The target is the addiction module antidote protein, HigA family, from Leptolyngbyaceae.

Target sequence: MTETRFNHLPLCDRPMPAAEVIKDMYMEDMSGAQLATAIDVSASTVSRMLNGKSALTPELAIKICAHIGGSPAVLMRIETEYRLAIAQLETDTSKIKPRELVTA

Starting minibinder: SELIKELKEVIKEEEEELKESKIDENTKKDILSLFYAVVGKNKKKLTKKQVKKKEKLLKAIVRFFIKEYEKEEEEQ

Predicted starting complex, target first:
């Protein structure tokens, strides 16, 4: 994992990208290029997802799981929580007021 | 080898933890399909480091879903 902004959390509590699950649990015997060929997707598309340059999309998750097994629903839930955690670090909400605030 | 046997034992342990959880049966099946794809029919030998990494991820995934399900149940 290359993300360091969660290093203050125990490993079991750190958000994880779906790419890590795919790489570390399933790709011991195949390359990203081999995966891309197997699912009829460009090597660039797979490489960007595996290297964290793009998010796992539902369509890509379905294609990957059709080849290697597993569940696109589980992968997408993992990815969504990871992307939300990243976005929470990068999104400044200090100027956004909750509805019904009153300034007397 | 003994490394693959160890990995399968961890998978079985996590399956038992899932069975004891209140997670719905469809979600349990989805999580288990992820686990059973881990070893597959590939011929490549796994190193001890690779096996430990897989075991850590299996446990983290189970913990993630149990915590999320328990939070949703409390809110319902």
């Amino acid at each position: 994992m290359t993300e360091t902004r969660f290093n203050h959390l125990p490993l079991c509590d750190r958000p994880m990208p779906a790419a890590e699950v795919i790489k570390d649990m399933y790709m011991e015997d195949m390359s990203g290029a081999q995966l891309a060929t197997a699912i009829d997707v460009s090597a660039s598309t797979v490489s960007r997802m595996l290297n964290g340059k793009s998010a796992l999309t539902p369509e890509l998750a379905i294609k990957i799981c059709a080849h290697i097994g597993g569940s696109p629903a589980v992968l997408m839930r993992i990815e969504t929580e990871y992307r939300l955690a990243i976005a929470q670090l990068e999104t400044d909400t200090s100027k956004i007021k909750p509805r019904e605030l009153v300034t007397a | 080898s003994e490394l693959i046997k160890e990995l399968k034992e961890v998978i079985k342990e996590e399956e038992e933890e899932l069975k004891e959880s209140k997670i719905d049966e469809n979600t349990k099946k989805d999580i288990l399909s992820l686990f059973y794809a881990v070893v597959g029919k590939n011929k490549k030998k796994l190193t001890k480091k690779q096996v430990k990494k897989k075991e850590k991820l299996l446990k983290a995934i189970v913990r993630f879903f149990i915590k999320e399900y328990e939070k949703e149940e409390e809110e319902q």

All structures and effects described here are predictions from a structural model, plausible but untested by experiment.

## Positions 44 and 68

What does K44S+E68F do to the starting binder, our first parent? Predicted affinity is essentially unchanged, and the parent stays. The binder's loop residue Lys44 rests against target Asp29, a contact serine does not keep. In helix 3, Phe68 removes a negative charge near target Glu81 but only grazes that residue, while binder Glu72 loses its salt bridge to target Arg77. These effects may cancel, or each may matter little.

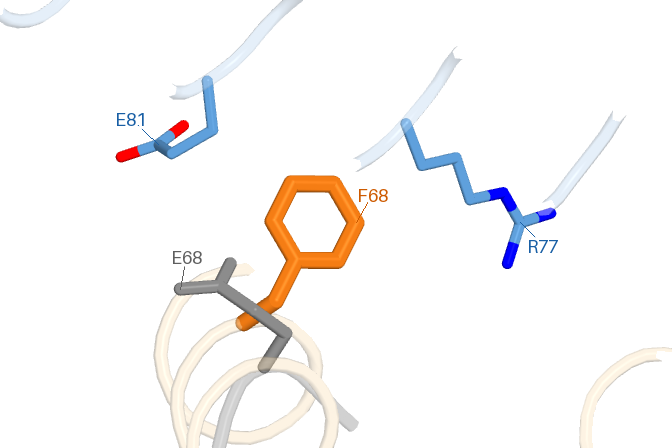
E68F beside Arg77 and Glu81, with the old side chain gray, the new one orange and target residues blue. Throughout, dashed lines are the polar contacts of just the one model drawn; the text goes by what most predictions agree on, which may be fewer bonds.

## Positions 46 and 67

How does L46I+K67Y compare? The calculation has no clear preference, so we keep the parent. Ile46 gives up the loop's contact with target Glu28, and Tyr67 gives up a salt bridge from helix 3 to target Asp13. Neither finds a lasting replacement, which suggests that both contacts are dispensable.

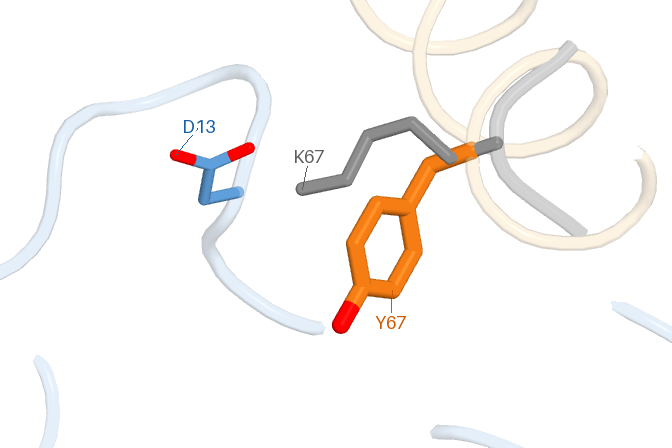
K67Y with target Asp13.

## Positions 54, 61 and 68

What happens with K54P+I61L+E68Q, all in helix 3? This mutant is expected to be a far weaker binder and is dropped. The model cannot place it reliably on the target, so we must reason from the parent. There, Lys54 hydrogen bonds to the backbone of target Asp24 and Met25, Ile61 lies against target Met16 and Val21, and Glu68 sits near target Glu81. Proline cannot make lysine's bonds and tends to break helices, making it the leading suspect, though the changes are not separated.

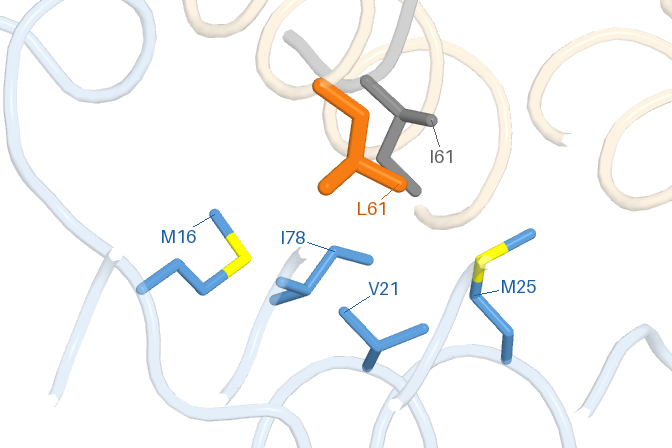
I61L among target Met16, Val21, Met25 and Ile78.

## Positions 30, 46 and 60

And D30E+L46D+A60P? Predicted affinity falls sharply, and the parent stands. Again, no dependable binding arrangement emerges. In the parent, Asp30 of helix 2 meets target Ser71, Leu46 meets target Glu28, and Ala60 brushes target Met16. Glutamate lengthens the first side chain, Asp46 could repel Glu28, and Pro60 could kink helix 3. Any of these might contribute.

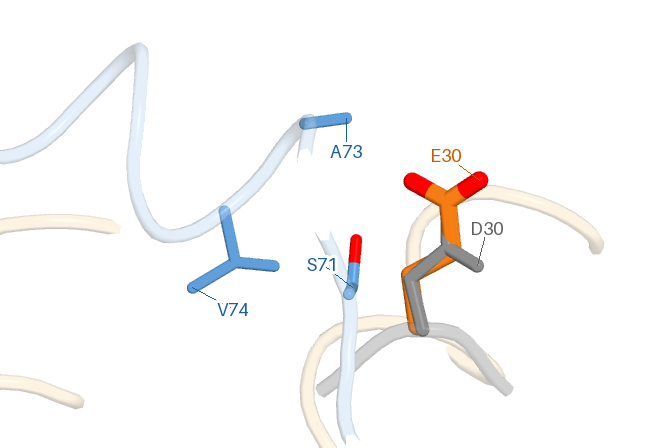
D30E near target Ser71, Ala73 and Val74.

## Position 57

What does L57R do by itself? Predicted affinity rises greatly, and this mutant becomes the parent. Leu57, in helix 3, lies against target Glu20, Asp24 and Met25, a partly acidic surface whose charge leucine cannot balance. Arginine keeps those contacts, extends to target Leu11 and Val21, and forms a salt bridge with Asp24. Its hydrocarbon stem and positive tip probably suit this mixed patch.

The neighbors adjust too. Binder Lys53 loses its own bridge to Asp24, and Ile61 leaves Val21, while binder Ala60 gains contact with target Cys12 and Arg63 pairs with target Asp13.

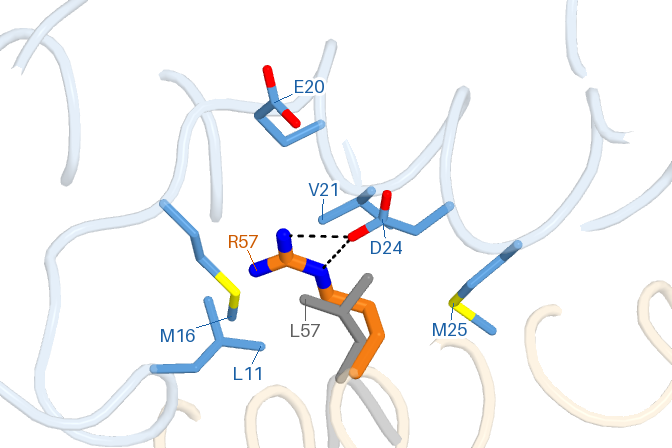
L57R surrounded by target Leu11, Met16, Glu20, Val21, Asp24 and Met25.

## Position 65

How does F65L, an exchange of one hydrophobic residue for another, fare? It underperforms in silico and is set aside. Phe65 presses from helix 3 onto target Val74, Arg77 and Ile78, whereas leucine only skims them. The broad ring seems to fill a space that the smaller side chain cannot. Binder Arg57 also loses contact with target Leu11 and Val21, and gains elsewhere, including Lys53's restored bridge to target Asp24, do not compensate.

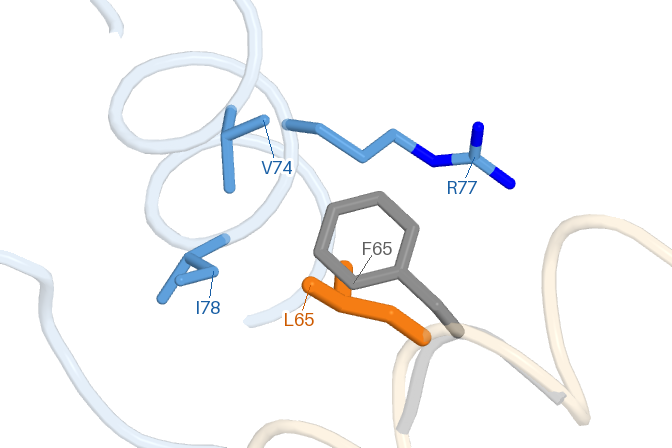
F65L facing target Val74, Arg77 and Ile78.

## Positions 54, 58 and 63

What about K54F+L58Y+R63L in helix 3? The calculation strongly disfavors it, and we keep the parent. With no trustworthy placement to inspect, consider what is removed. Lys54 bonds to the backbone of target Met25 and pairs with target Glu28, while Arg63 touches target Cys12 and pairs with Asp13. Phenylalanine and leucine can make none of those polar bonds. Tyrosine may also be too bulky where Leu58 meets Met25, but we cannot divide the blame.

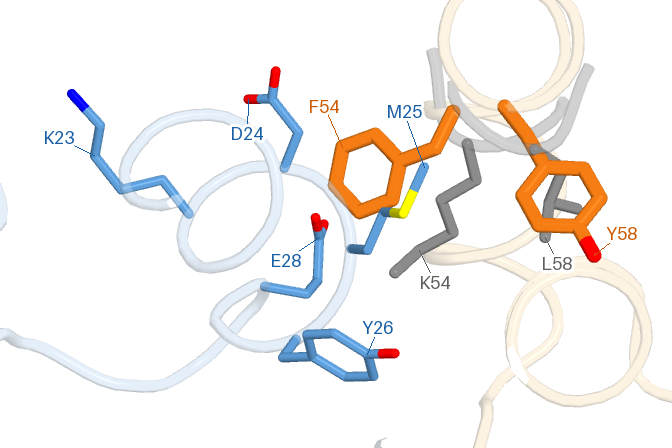
K54F and L58Y beside target Asp24, Met25, Tyr26 and Glu28.

## Positions 30 and 58

Where does D30Y+L58A take us? Predicted affinity is much lower, so neither change is kept. The model cannot settle how this mutant sits on the target. Tyrosine might crowd target Ser71, where the compact Asp30 rests, and alanine probably leaves a gap where Leu58 covers target Met25. Either could account for the result.

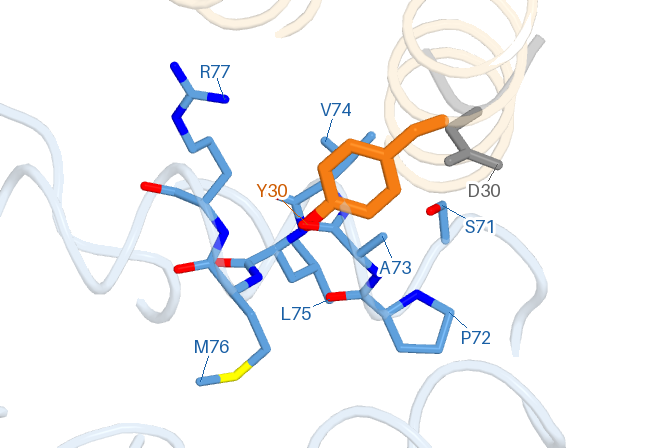
D30Y, laid onto the parent's pose, near target Ser71, Ala73 and Val74.

## Positions 30, 68 and 72

What is the effect of D30P+E68A+E72P? We expect a weaker binder from the calculation, and the parent remains. Pro30 makes only glancing contact with target Ser71 and Val74. Ala68 removes the like-charge pairing with target Glu81 but also the packing against it, and Pro72 loses the salt bridge to target Arg77. Binder Gln50 gains a hydrogen bond to the backbone of target Glu28, apparently too little to offset thinner contacts and possible helix strain from the prolines.

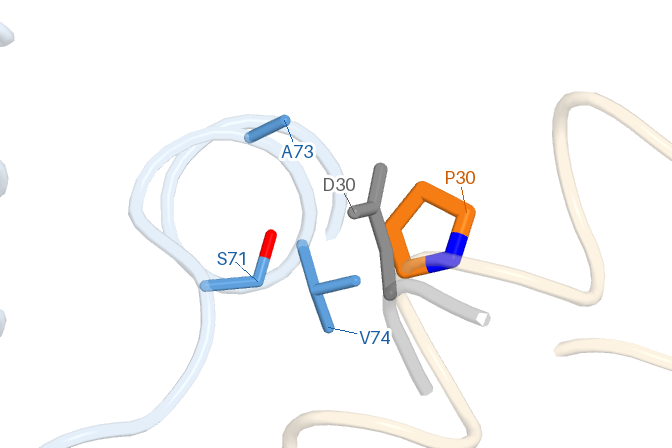
D30P with target Ser71, Ala73 and Val74.

## Positions 56 and 60

How does K56V+A60L perform? It outperforms the parent in silico and takes its place. Both positions are in helix 3. Val56, like the lysine before it, hardly reaches target Leu11. Ala60 rests only against target Cys12, whereas Leu60 spreads across Leu11, Cys12 and Met16, although binder Arg57 lets go of Leu11. Better coverage of this hydrophobic patch is the likeliest explanation, but Leu60 is not tested without Val56.

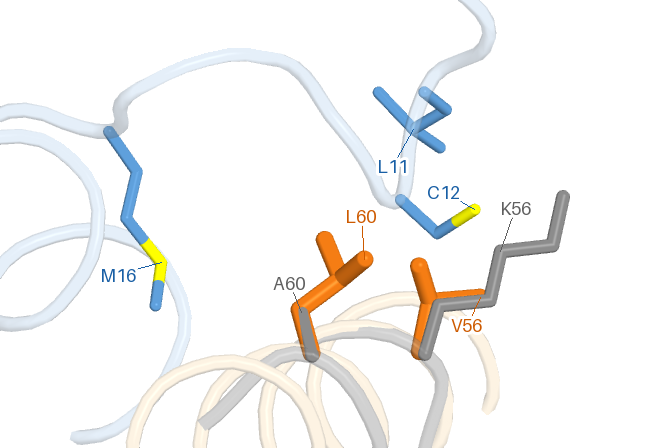
A60L and K56V beside target Leu11, Cys12 and Met16.

## Positions 37, 58 and 63

What follows from A37S+L58M+R63E? Predicted affinity rises, and all three changes enter the parent. In helix 2, Ala37 lies against target Tyr26 and Gly69. Serine stays small, keeps the Gly69 contact and adds a hydroxyl that hydrogen bonds to Tyr26. Met58 covers target Met25 as leucine does, while Glu63 largely withdraws from target Cys12.

Elsewhere, binder Lys54 gains a bond to the backbone of target Asp24, and Ile61 shifts from Met25 to target Ile78. The serine bond is an appealing explanation, but the gain belongs to the group.

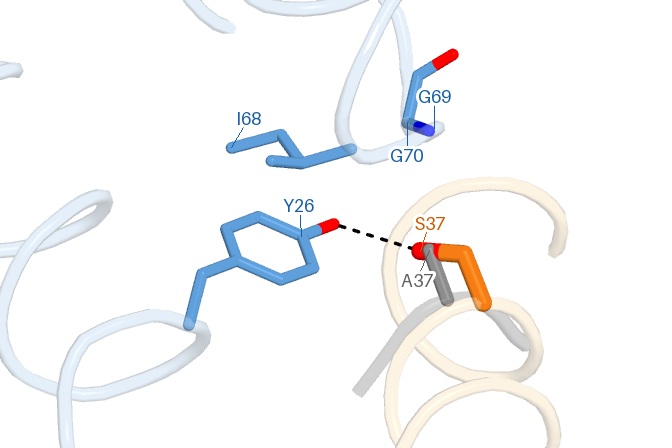
A37S near target Tyr26, Ile68, Gly69 and Gly70.

## Positions 50, 54 and 64

What do Q50M+K54R+F64Y, all similar in size or chemistry to the residues they replace, do together? The mutant is disfavored by the calculation and is not kept. Met50 touches target Glu28 as glutamine does. Arg54 still holds target Met25 but loses lysine's bond to the Asp24 backbone and its salt bridge to Glu28. Tyr64 stays on target Met16, Ile78 and Glu81, exchanging packing on Arg77 for a bond to its backbone.

Binder Leu34 also loses target Met25, Val74 and its backbone bond to Tyr26, though it now packs against that tyrosine. The losses at 54 and 34 plausibly outweigh the gains, which include a bridge from binder Lys53 to Glu28.

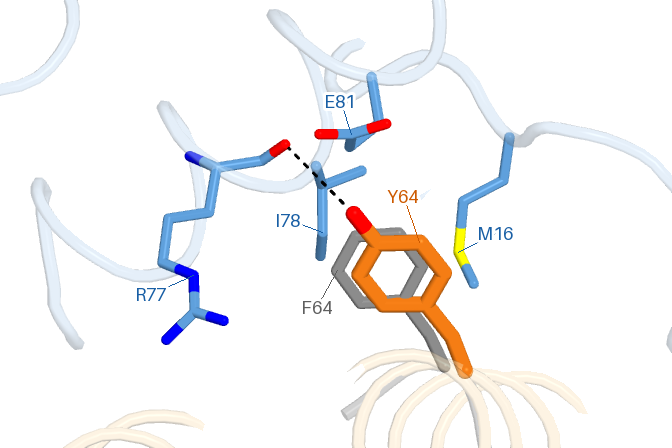
F64Y among target Met16, Arg77, Ile78 and Glu81.

## Positions 41 and 68

What does K41F+E68Q bring? Predicted affinity holds about level, and the parent stays. Lys41 in helix 2 has no lasting partner, while Phe41 reaches target Ile68. Gln68 sheds the negative charge near target Glu81 and hydrogen bonds to Arg77. Binder Gln50 and Lys53 gain polar bonds to target Glu28 as Leu46 leaves it. The contacts look promising and do not explain the flat result.

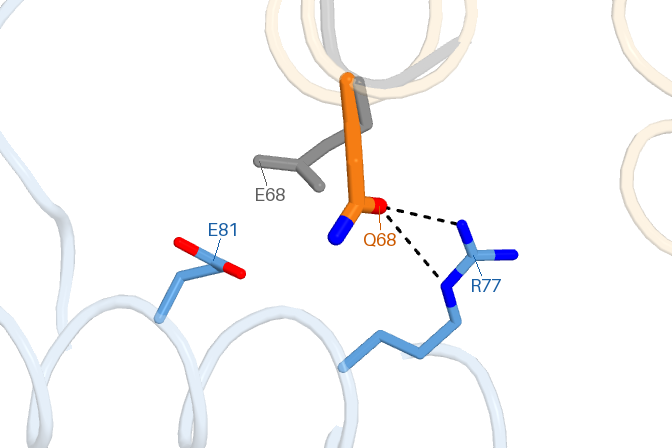
E68Q in the K41F+E68Q mutant, with target Arg77 and Glu81.

## Position 30

What does D30T do on its own? Predicted affinity is lower, so aspartate stays. Asp30 sits against target Ser71, whereas threonine only brushes Ser71 and Val74. Because the change stands alone, we can tie the loss to this position. Aspartate's particular shape and charge may suit the spot, which is consistent with the poorer mutants carrying glutamate, tyrosine or proline here, though those include other changes.

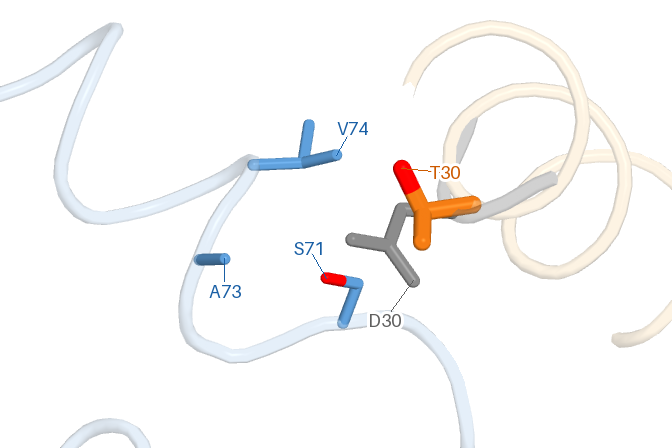
D30T beside target Ser71, Ala73 and Val74.

## Position 50

How does Q50K fare? It performs much like the parent in silico and is not adopted. Lysine in helix 3 touches target Glu28 just as glutamine does, without forming a salt bridge. Binder Phe35 gains contact with target Met25, while Leu46 loses Glu28. Placing opposite charges near each other evidently does not guarantee a useful pair.

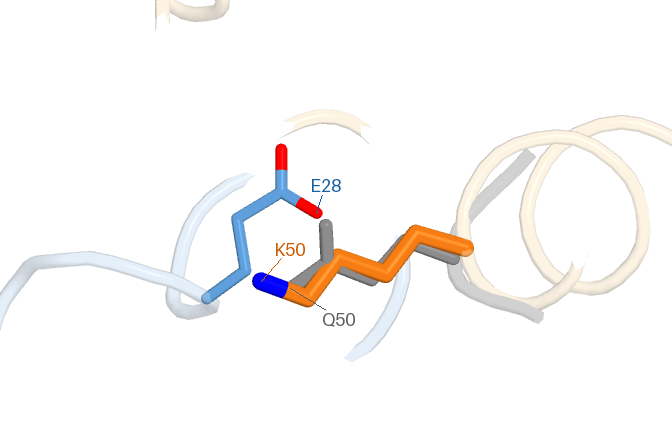
Q50K next to target Glu28.

## Position 68

What happens with E68Q alone? Predicted affinity scarcely moves, and the parent is retained. Glutamine replaces the like-charge encounter with target Glu81 by a hydrogen bond to that residue. The contacts do not explain why this brings no gain. Perhaps water already screens the repulsion and competes for the new bond.

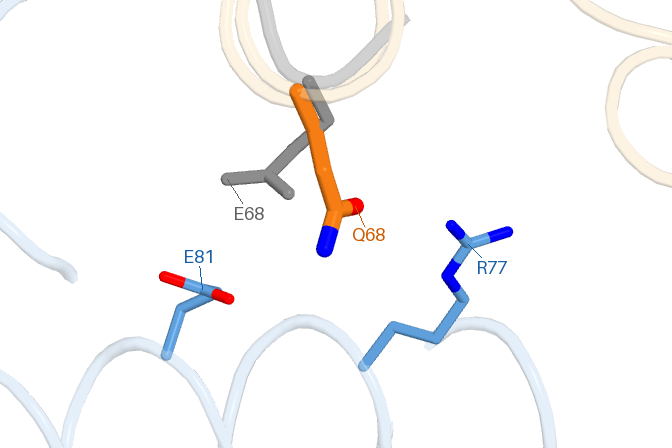
E68Q alone, with target Arg77 and Glu81.

## What the predictions favor

The best design carries A37S+K56V+L57R+L58M+A60L+R63E. Its interface is modelled with confidence, and its predicted affinity is far higher than that of the starting binder.

Final sequence: SELIKELKEVIKEEEEELKESKIDENTKKDILSLFYSVVGKNKKKLTKKQVKKKEVRMKLIVEFFIKEYEKEEEEQ

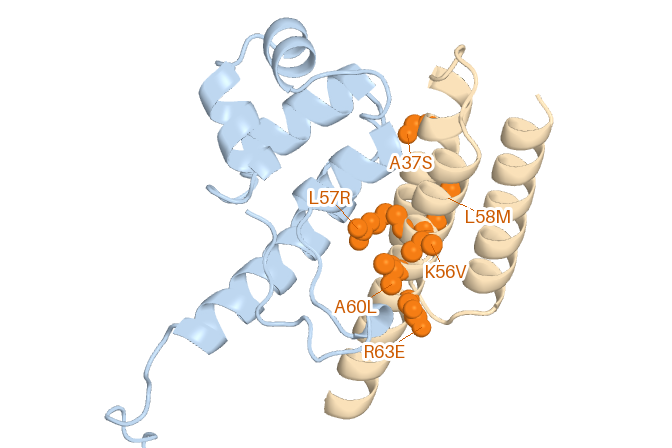
The final complex, with the target pale blue, the binder pale orange and side chains that differ from the start shown as orange spheres.

So what does this target want? Most clearly, the predictions favor arginine at binder position 57, lying across target Val21 and Met25 and, in the final model, pairing with both Glu20 and Asp24. Nearby, binder Lys54 bonds to the target backbone and to Glu28. Every mutant replacing it fares worse, though always with other changes.

The rest of helix 3 supplies mainly hydrophobic cover. Phe65 is preferred to leucine against target Val74, Arg77 and Ile78. Binder Ile61 and Phe64 cover target Met16 and Ile78, Leu60 fills the patch at target Leu11, Cys12 and Met16, and methionine or leucine at 58 meets target Met25. In helix 2, the models favor aspartate at 30 against target Ser71, with Leu34 and Val38 on target Met25 and a small Ser37 bonding to target Tyr26. Support for Ser37, Met58 and Leu60 comes only from combined changes.

Binder positions 44, 50, 67 and 68 appear more tolerant and offer no predicted gain in these mutants. The calculations argue against shrinking Phe65, replacing Asp30 or Lys54, and putting proline into the binding helices.